Researcher: The site features a phenylalanine on a target helix, beside an open strand edge. The target is a DUF600 domain-containing protein from Planctomycetia, possibly a single domain of it.

Target sequence: MTTQSLIDLQDRIVVTTANAIKGEWDAAVIDIEIDHVDGEQTENCLALSFRLQQGDWKRSSFQLPFECYDLFVTLRDASSGQRWTSCTLEFDSNGKYNFGYSYEPPRRLNGIHDDEAMLKNYLPGSFS

Starting 90-residue minibinder: SLEEARRELQQLLGDEAVDLEIIPSPTNPNEVRVNYSRGDARASVAVRRSGNRFRVPLLEAENMPISEIERFQYAIQQVFKQALRRLLER

Backbone model:
């Protein structure tokens, strides 16, 4: 896959995801895990939106369309090297976005929920 | 059965204050919706198998800590993946 085709895919994922958020929002985080569990591809996703109200971030969840899951799978399959097991997409309502990848065993698919540090990763200030 | 799956899920979560409802999809026999409520906490997750893919998408959640959402999704994974695997191994 060419560099431009990869950028086009990432842009499409962001637009598709943003269109699924209902109501007013200022930032969003998608945390998706994809790995083989018991010989079967298993996919788990948290889709969170954030709205800044009077200096405080209010968190909501939203439904990620199944079409968007398929786009994330395509993104994973486009990797020429090792496939990622976790992807964090962060974006804001101004169009700035960032894709982060992990190749470590995914925590949620493996039942690891001790997550005070992970909650901090879902705050909009963690973009930088 | 769906009632057996609901009881296993209830037992795995281990909280009698949790009410669970499993609703089969009217259009997709490989999909169910699982509704969770505990006081003001509410969540809904779809469970869908398509080919060799197993998905546990969060549909909605309100008044629910992220760790509770994650435990709910994992519990669904454990109950529905294992039950479906046993059926396929027959």
């Amino acid at each position: 896959m060419t560099t431009q085709s990869l950028i086009d895919l990432q842009d499409r994922i962001v637009v598709t995801t943003a269109n699924a958020i209902k109501g007013e929002w200022d930032a969003a985080v998608i945390d998706i895990e994809i790995d083989h569990v018991d010989g079967e591809q298993t996919e788990n996703c948290l889709a969170l939106s954030f709205r800044l109200q009077q200096g405080d971030w209010k968190r909501s969840s939203f439904q990620l369309p199944f079409e968007c899951y398929d786009l994330f799978v395509t993104l994973r399959d486009a990797s020429s090297g090792q496939r990622w097991t976790s992807c964090t997409l962060e974006f804001d309502s101004n169009g700035k976005y960032n894709f982060g990848y992990s190749y470590e065993p995914p925590r949620r698919l493996n039942g690891i929920h001790d997550d005070e540090a992970m909650l901090k990763n879902y705050l909009p200030g963690s973009f930088s | 059965s769906l009632e057996e799956a609901r009881r296993e899920l209830q037992q795995l979560l281990g909280d009698e204050a949790v009410d669970l409802e499993i609703i089969p999809s009217p259009t997709n026999p490989n999909e169910v919706r699982v509704n969770y409520s505990r006081g003001d906490a509410r969540a809904s997750v779809a469970v869908r198998r398509s080919g060799n893919r197993f998905r546990v998408p969060l549909l909605e959640a309100e008044n629910m800590p992220i760790s509770e959402i994650e435990r709910f999704q994992y519990a669904i994974q454990q109950v529905f993946k294992q039950a479906l695997r046993r059926l396929l191994e027959r």

How does the binder sit?

Modeller: Its fourth strand pairs with the target's strand at Gln41 and Glu43, near target Phe66, while its second helix reaches the target loop from Arg107 to His113. All structures and outcomes here are computed, not measured. Each round tests binder replacements against the parent sequence, the best design so far.

Researcher: Is P65S+K81A likely to reinforce the interaction?

Modeller: No, it is likely left as is, so the parent stays. Loop position 65 only grazes target Arg59 either way. On the helix, Ala81 gives up lysine's salt bridge to target Glu40 and hydrogen bonds to Val37 and Thr42, which suggests these are dispensable.

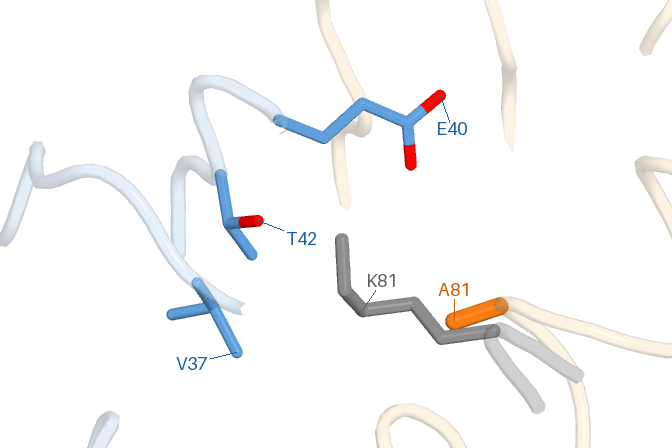
K81A beside target Val37, Glu40 and Thr42, with the old side chain gray, the new one orange and target residues blue. The close-ups each come from a single predicted structure, whose polar contacts are dashed; only those that persist from model to model count as bonds in the text.

Researcher: What is the effect of L58A+Q77N+R85A on predicted affinity?

Modeller: Negative. Strand residue Ala58 settles against target Cys45 to Ala47, but the shorter Asn77 loses glutamine's hydrogen bond to the target Leu109 backbone, and Ala85 loses a faint touch on Asp38. Lost reach at 77 is one possible cause.

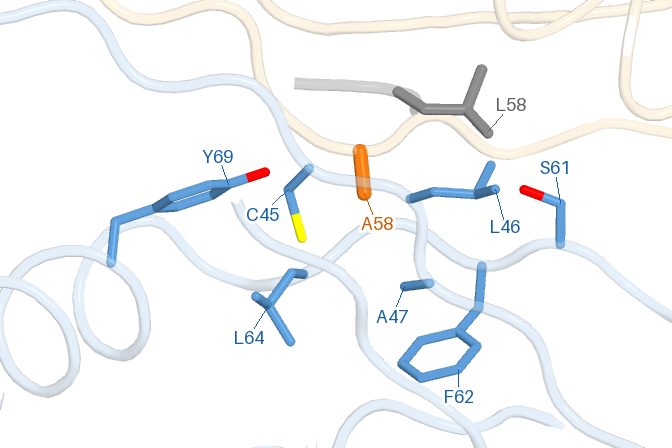
L58A with target Cys45, Leu46 and Ala47.

Researcher: Does F54L+R71K+K81L make the binder less sticky?

Modeller: No, it is predicted to be stickier, and becomes the parent sequence. Leu54 keeps the strand's backbone bonds, Lys71 rests on target His113 as arginine did, and Leu81 trades polar bonds for packing against target Val37 and Glu40. Leucine plausibly suits that partly nonpolar patch, but the credit is shared.

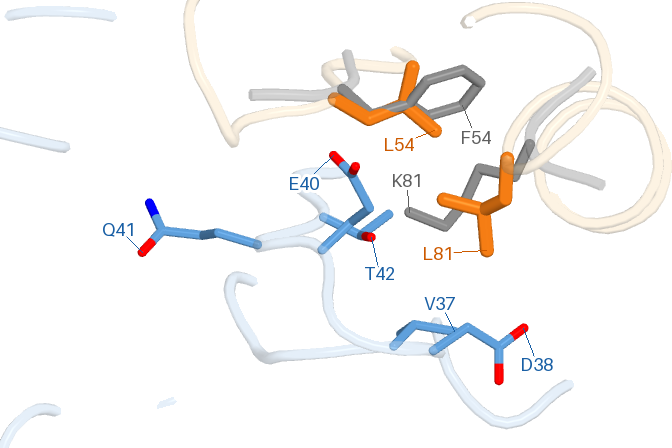
K81L and F54L near target Val37, Glu40 and Gln41.

Researcher: How would you rate L58F+I66L?

Modeller: Negative for affinity, most likely. Phe58 adds contact with target Ala47 and Ser61. On the helix, Leu66 gains target Leu48 but leaves Leu119 and Tyr122, so isoleucine's shape may fit that hydrophobic surface better.

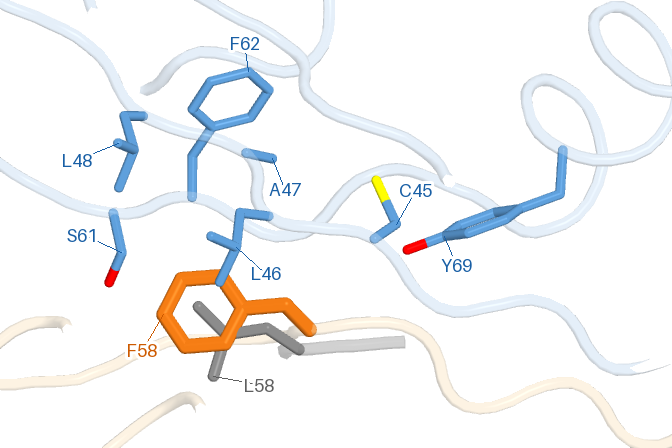
L58F with target Leu46, Ala47 and Ser61.

Researcher: How would you classify R48K+L81F?

Modeller: Strongly affinity-reducing, by prediction. Lys48 still lies against target Phe66, but Phe81 shifts from target Val37 to Asp38, and binder Leu58 loses its backbone bond to Cys45. The ring may be too bulky, though neither replacement is isolated.

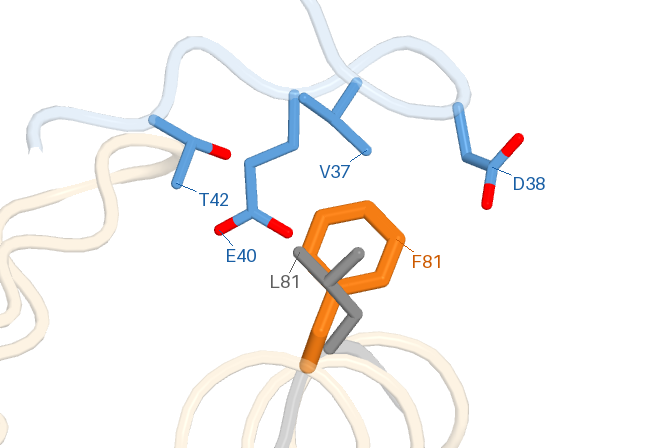
L81F with target Val37, Asp38 and Glu40.

Researcher: Is R53S+K71R+R85L likely to strengthen the interaction?

Modeller: No, it is likely undermined. Ser53 gains a hydrogen bond to target Glu43, Arg71 keeps His113, and Leu85 meets Glu40. However, backbone bonds from binder Asn52 to target Gln41 and Leu58 to Cys45 disappear, suggesting the strand pairing frays at both ends.

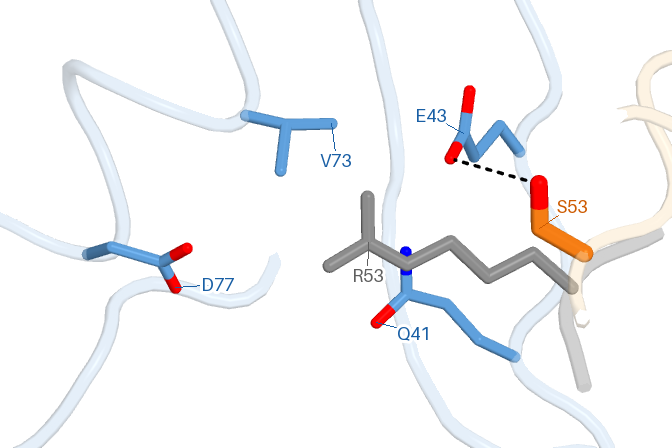
R53S with target Gln41 and Glu43.

Researcher: Is the expected effect of Y74K positive, negative or null?

Modeller: Strongly negative. The binder's Tyr74 lies across target Leu109, Asn110, Gly111 and His113, and with lysine no reliable placement of the binder emerges. A broad ring probably covers this loop in a way a thin, charged chain cannot.

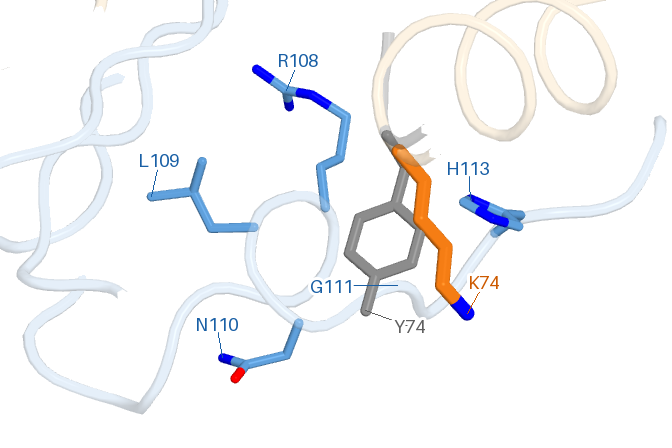
Y74K laid onto the parent's pose, beside target Leu109 to His113.

Researcher: Does S67L make the binder less sticky?

Modeller: No, it should be about equally sticky, and is not kept. Ser67 on the helix skims target His113 and Asp115. Leucine makes firmer contact with His113, apparently to little benefit.

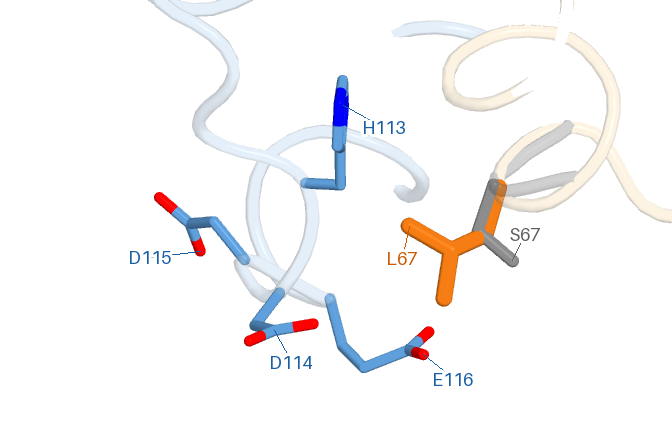
S67L with target His113 and Asp115.

Researcher: How does L54I+Q73V rate?

Modeller: Most likely negative for affinity. Ile54 keeps its backbone bonds and touches target Glu40. On the helix, valine cannot supply Gln73's hydrogen bond to the target Cys45 backbone, and binder Leu58 also lets go of Cys45. Either replacement could be responsible.

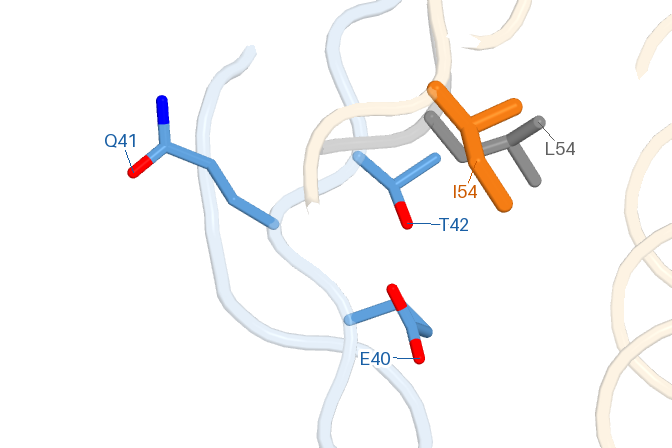
L54I with target Glu40, Gln41 and Thr42.

Researcher: Which class does L54A+E70R fall into?

Modeller: Sharply affinity-reducing in the prediction, with no trustworthy binding arrangement. The parent's Glu70 forms a salt bridge with target Arg107 and lies against Arg108, so arginine there would plausibly be repelled. Ala54 also strips bulk from the pairing strand.

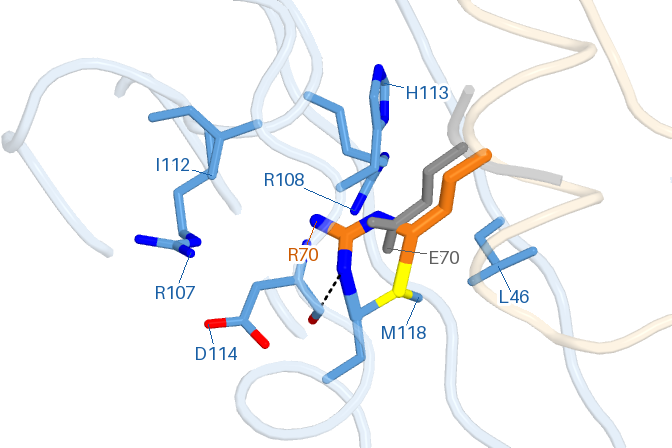
E70R with target Leu46, Arg107 and Arg108.

Researcher: Is E31V+R33E+Q73Y likely to reinforce binding?

Modeller: No, it is likely badly undermined, and the complex becomes too uncertain to read. In the parent, Glu31 on the second strand touches target Phe66, neighboring Arg33 has no lasting target contact, and Gln73 bonds to Cys45. The blame cannot be divided.

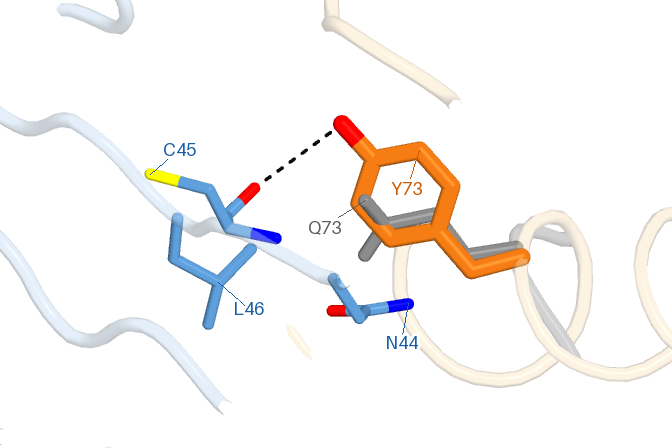
Q73Y with target Asn44, Cys45 and Leu46.

Researcher: What effect is expected from P57V?

Modeller: Positive, and it joins the parent sequence. Proline touches target Phe66, whereas valine also reaches Cys45 and Tyr69, and binder Val56 gains a backbone bond to Cys45. Valine favors strands and restores the backbone NH that proline lacks, so it probably improves both pairing and hydrophobic fit.

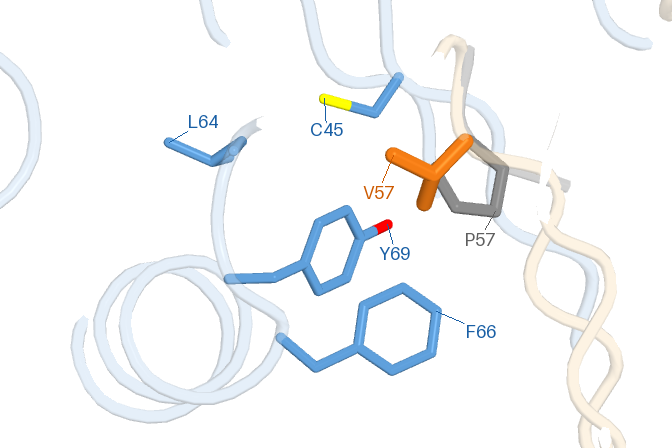
P57V with target Cys45, Phe66 and Tyr69.

Researcher: Is the binder less sticky with Q11R+I66V+S67L?

Modeller: Yes, it is predicted to be less sticky. Position 11, on the first helix, stays clear of the target. Val66 and Leu67 both reach target Met118, but Ser67's hydrogen bond to Asp115 in this parent goes, as does Leu58's hold on target Cys45 and Leu46.

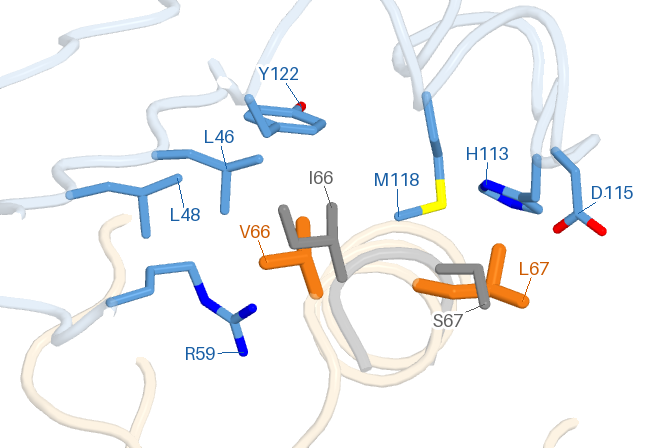
I66V and S67L near target Arg59, His113, Met118 and Tyr122.

Researcher: How would you rate I66V alone?

Modeller: Negative for affinity, most likely, so it could account for the previous round. Valine keeps target Arg59 and adds Tyr122, so the contacts do not explain the loss. Perhaps the smaller side chain fills the space less well.

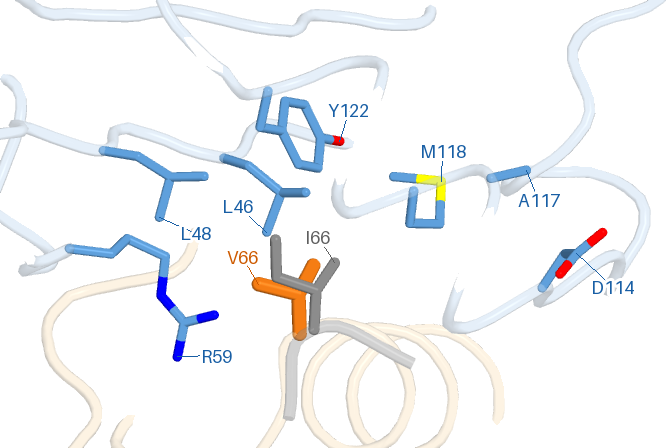
I66V with target Leu48, Arg59 and Tyr122.

Researcher: How do you classify N52K+V56I+E70S?

Modeller: Neutral by prediction, so the parent stays. Lys52, in a loop, adds contact with target Glu40, while Ile56 exchanges a backbone bond to Cys45 for one to Tyr69. Ser70 loses the salt bridge to target Arg107 but hydrogen-bonds to His113. That bridge seems replaceable, at least in this combination.

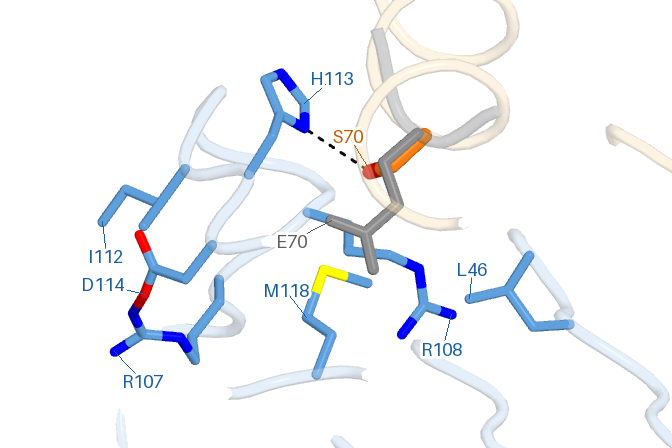
E70S with target Arg107, Arg108 and His113.

Researcher: Is L54I alone likely to reinforce the interaction?

Modeller: No, it is likely undermined. Its own backbone bonds to target Gln41 and Glu43 persist, but binder Val56 and Leu58 lose theirs to Cys45. Branching close to the backbone may disturb the pairing farther along.

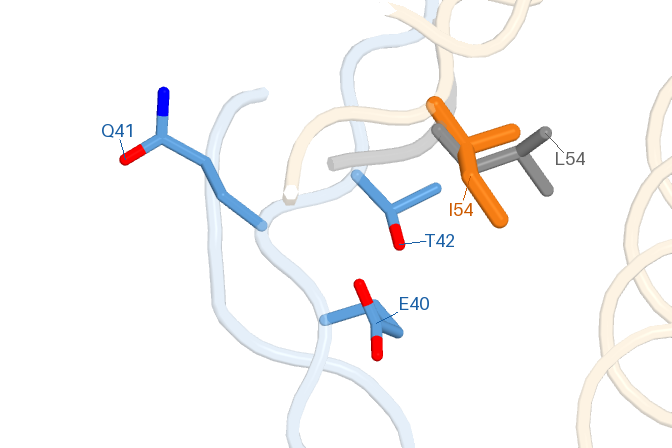
L54I beside target Glu40, Gln41 and Thr42.

Researcher: What is the predicted effect of N52K+Q73Y?

Modeller: Positive, and both enter the parent sequence. Lys52 keeps the backbone bond to target Gln41. Tyr73 preserves glutamine's hydrogen bond to the Cys45 backbone and lays its ring against target Asn44, while binder Arg49 gains a salt bridge to Glu40. Neither replacement is isolated, but the earlier collapse with Q73Y may have come from its companions or that parent.

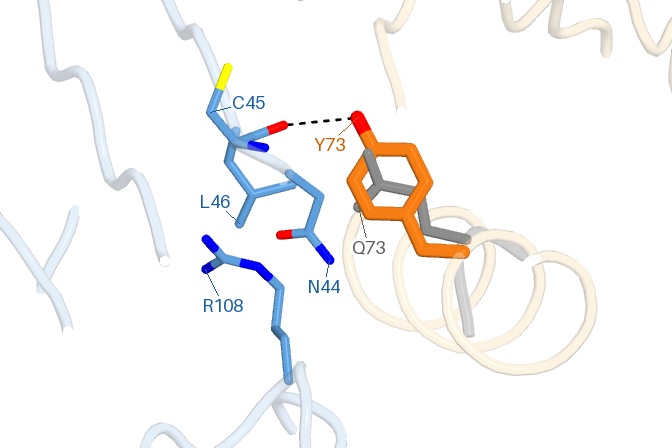
Q73Y beside target Asn44, Cys45 and Arg108.

Researcher: Does L58V+E70Q+Q77Y make the binder less sticky?

Modeller: Yes, far less by prediction, with no dependable fit to the target. Leu58 makes only glancing contacts in this parent. Gln70 removes the charge facing target Arg107, though serine was tolerated there, and Tyr77 replaces the glutamine bonded to target Leu109. Crowding at 77 is plausible but unproven.

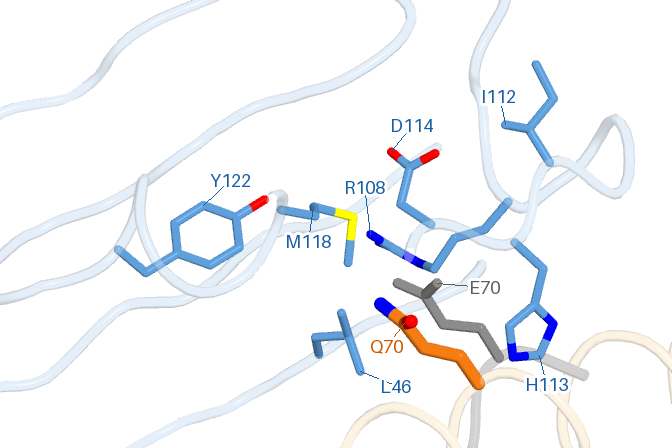
E70Q with target Leu46, Arg108 and His113.

Researcher: How would you rate R49K?

Modeller: Null for affinity, most likely, and it is not kept. From the third strand, lysine forms the same salt bridge to target Glu40 as arginine, so either positive side chain seems adequate.

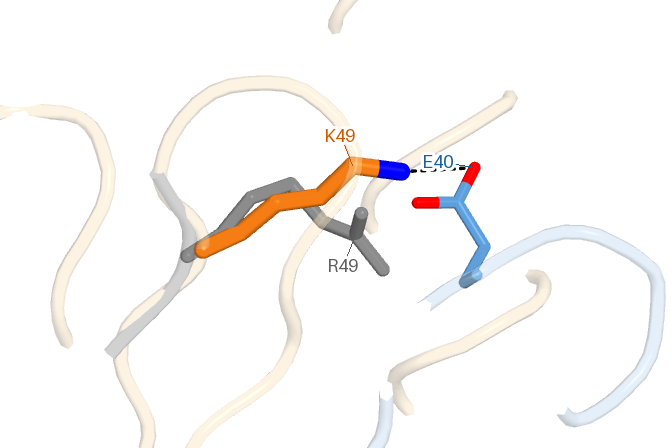
R49K with target Glu40.

Researcher: Which design is best overall?

Modeller: The one carrying N52K+F54L+P57V+R71K+Q73Y+K81L. It is predicted to bind far better than the start, with a confidently modelled interface.

Final sequence: SLEEARRELQQLLGDEAVDLEIIPSPTNPNEVRVNYSRGDARASVAVRRSGKRLRVVLLEAENMPISEIEKFYYAIQQVFLQALRRLLER

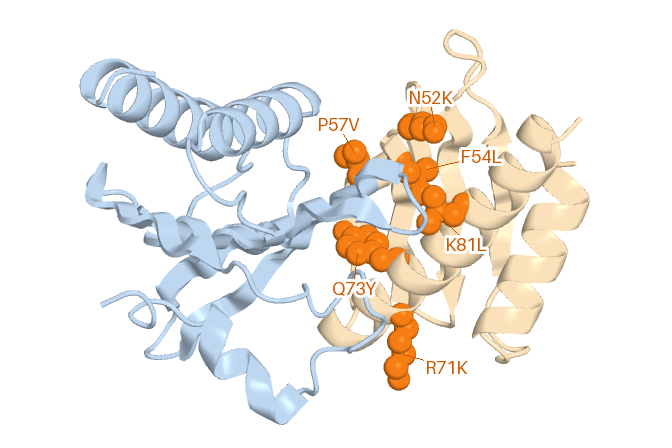
The final complex, with the target pale blue, the binder pale orange and side chains that differ from the start as orange spheres.

Researcher: What does this target want from a binder?

Modeller: The predictions favor a strand paired with target Gln41 and Glu43, with leucine over isoleucine at binder position 54 and valine over proline at 57, against target Phe66 and Tyr69. Positive side chains at binder 49, 53 and 55 complement target Glu40, Glu43 and Asp70.

On the binder's helix, they favor Ile66 against target Leu46, Leu48 and Arg59, and Tyr74 across the loop at Leu109. With less certainty, since these changed only in combinations, they favor Tyr73 and Gln77 bonding to target backbone, Leu81 against target Val37, and glutamate or serine at 70.

They argue against lysine at 74 and valine at 66, and more tentatively against a positive charge at 70, large rings at 77 or 81, and replacing Leu58. Extra contacts alone do not reliably improve predicted binding, especially when the strand pairing loosens.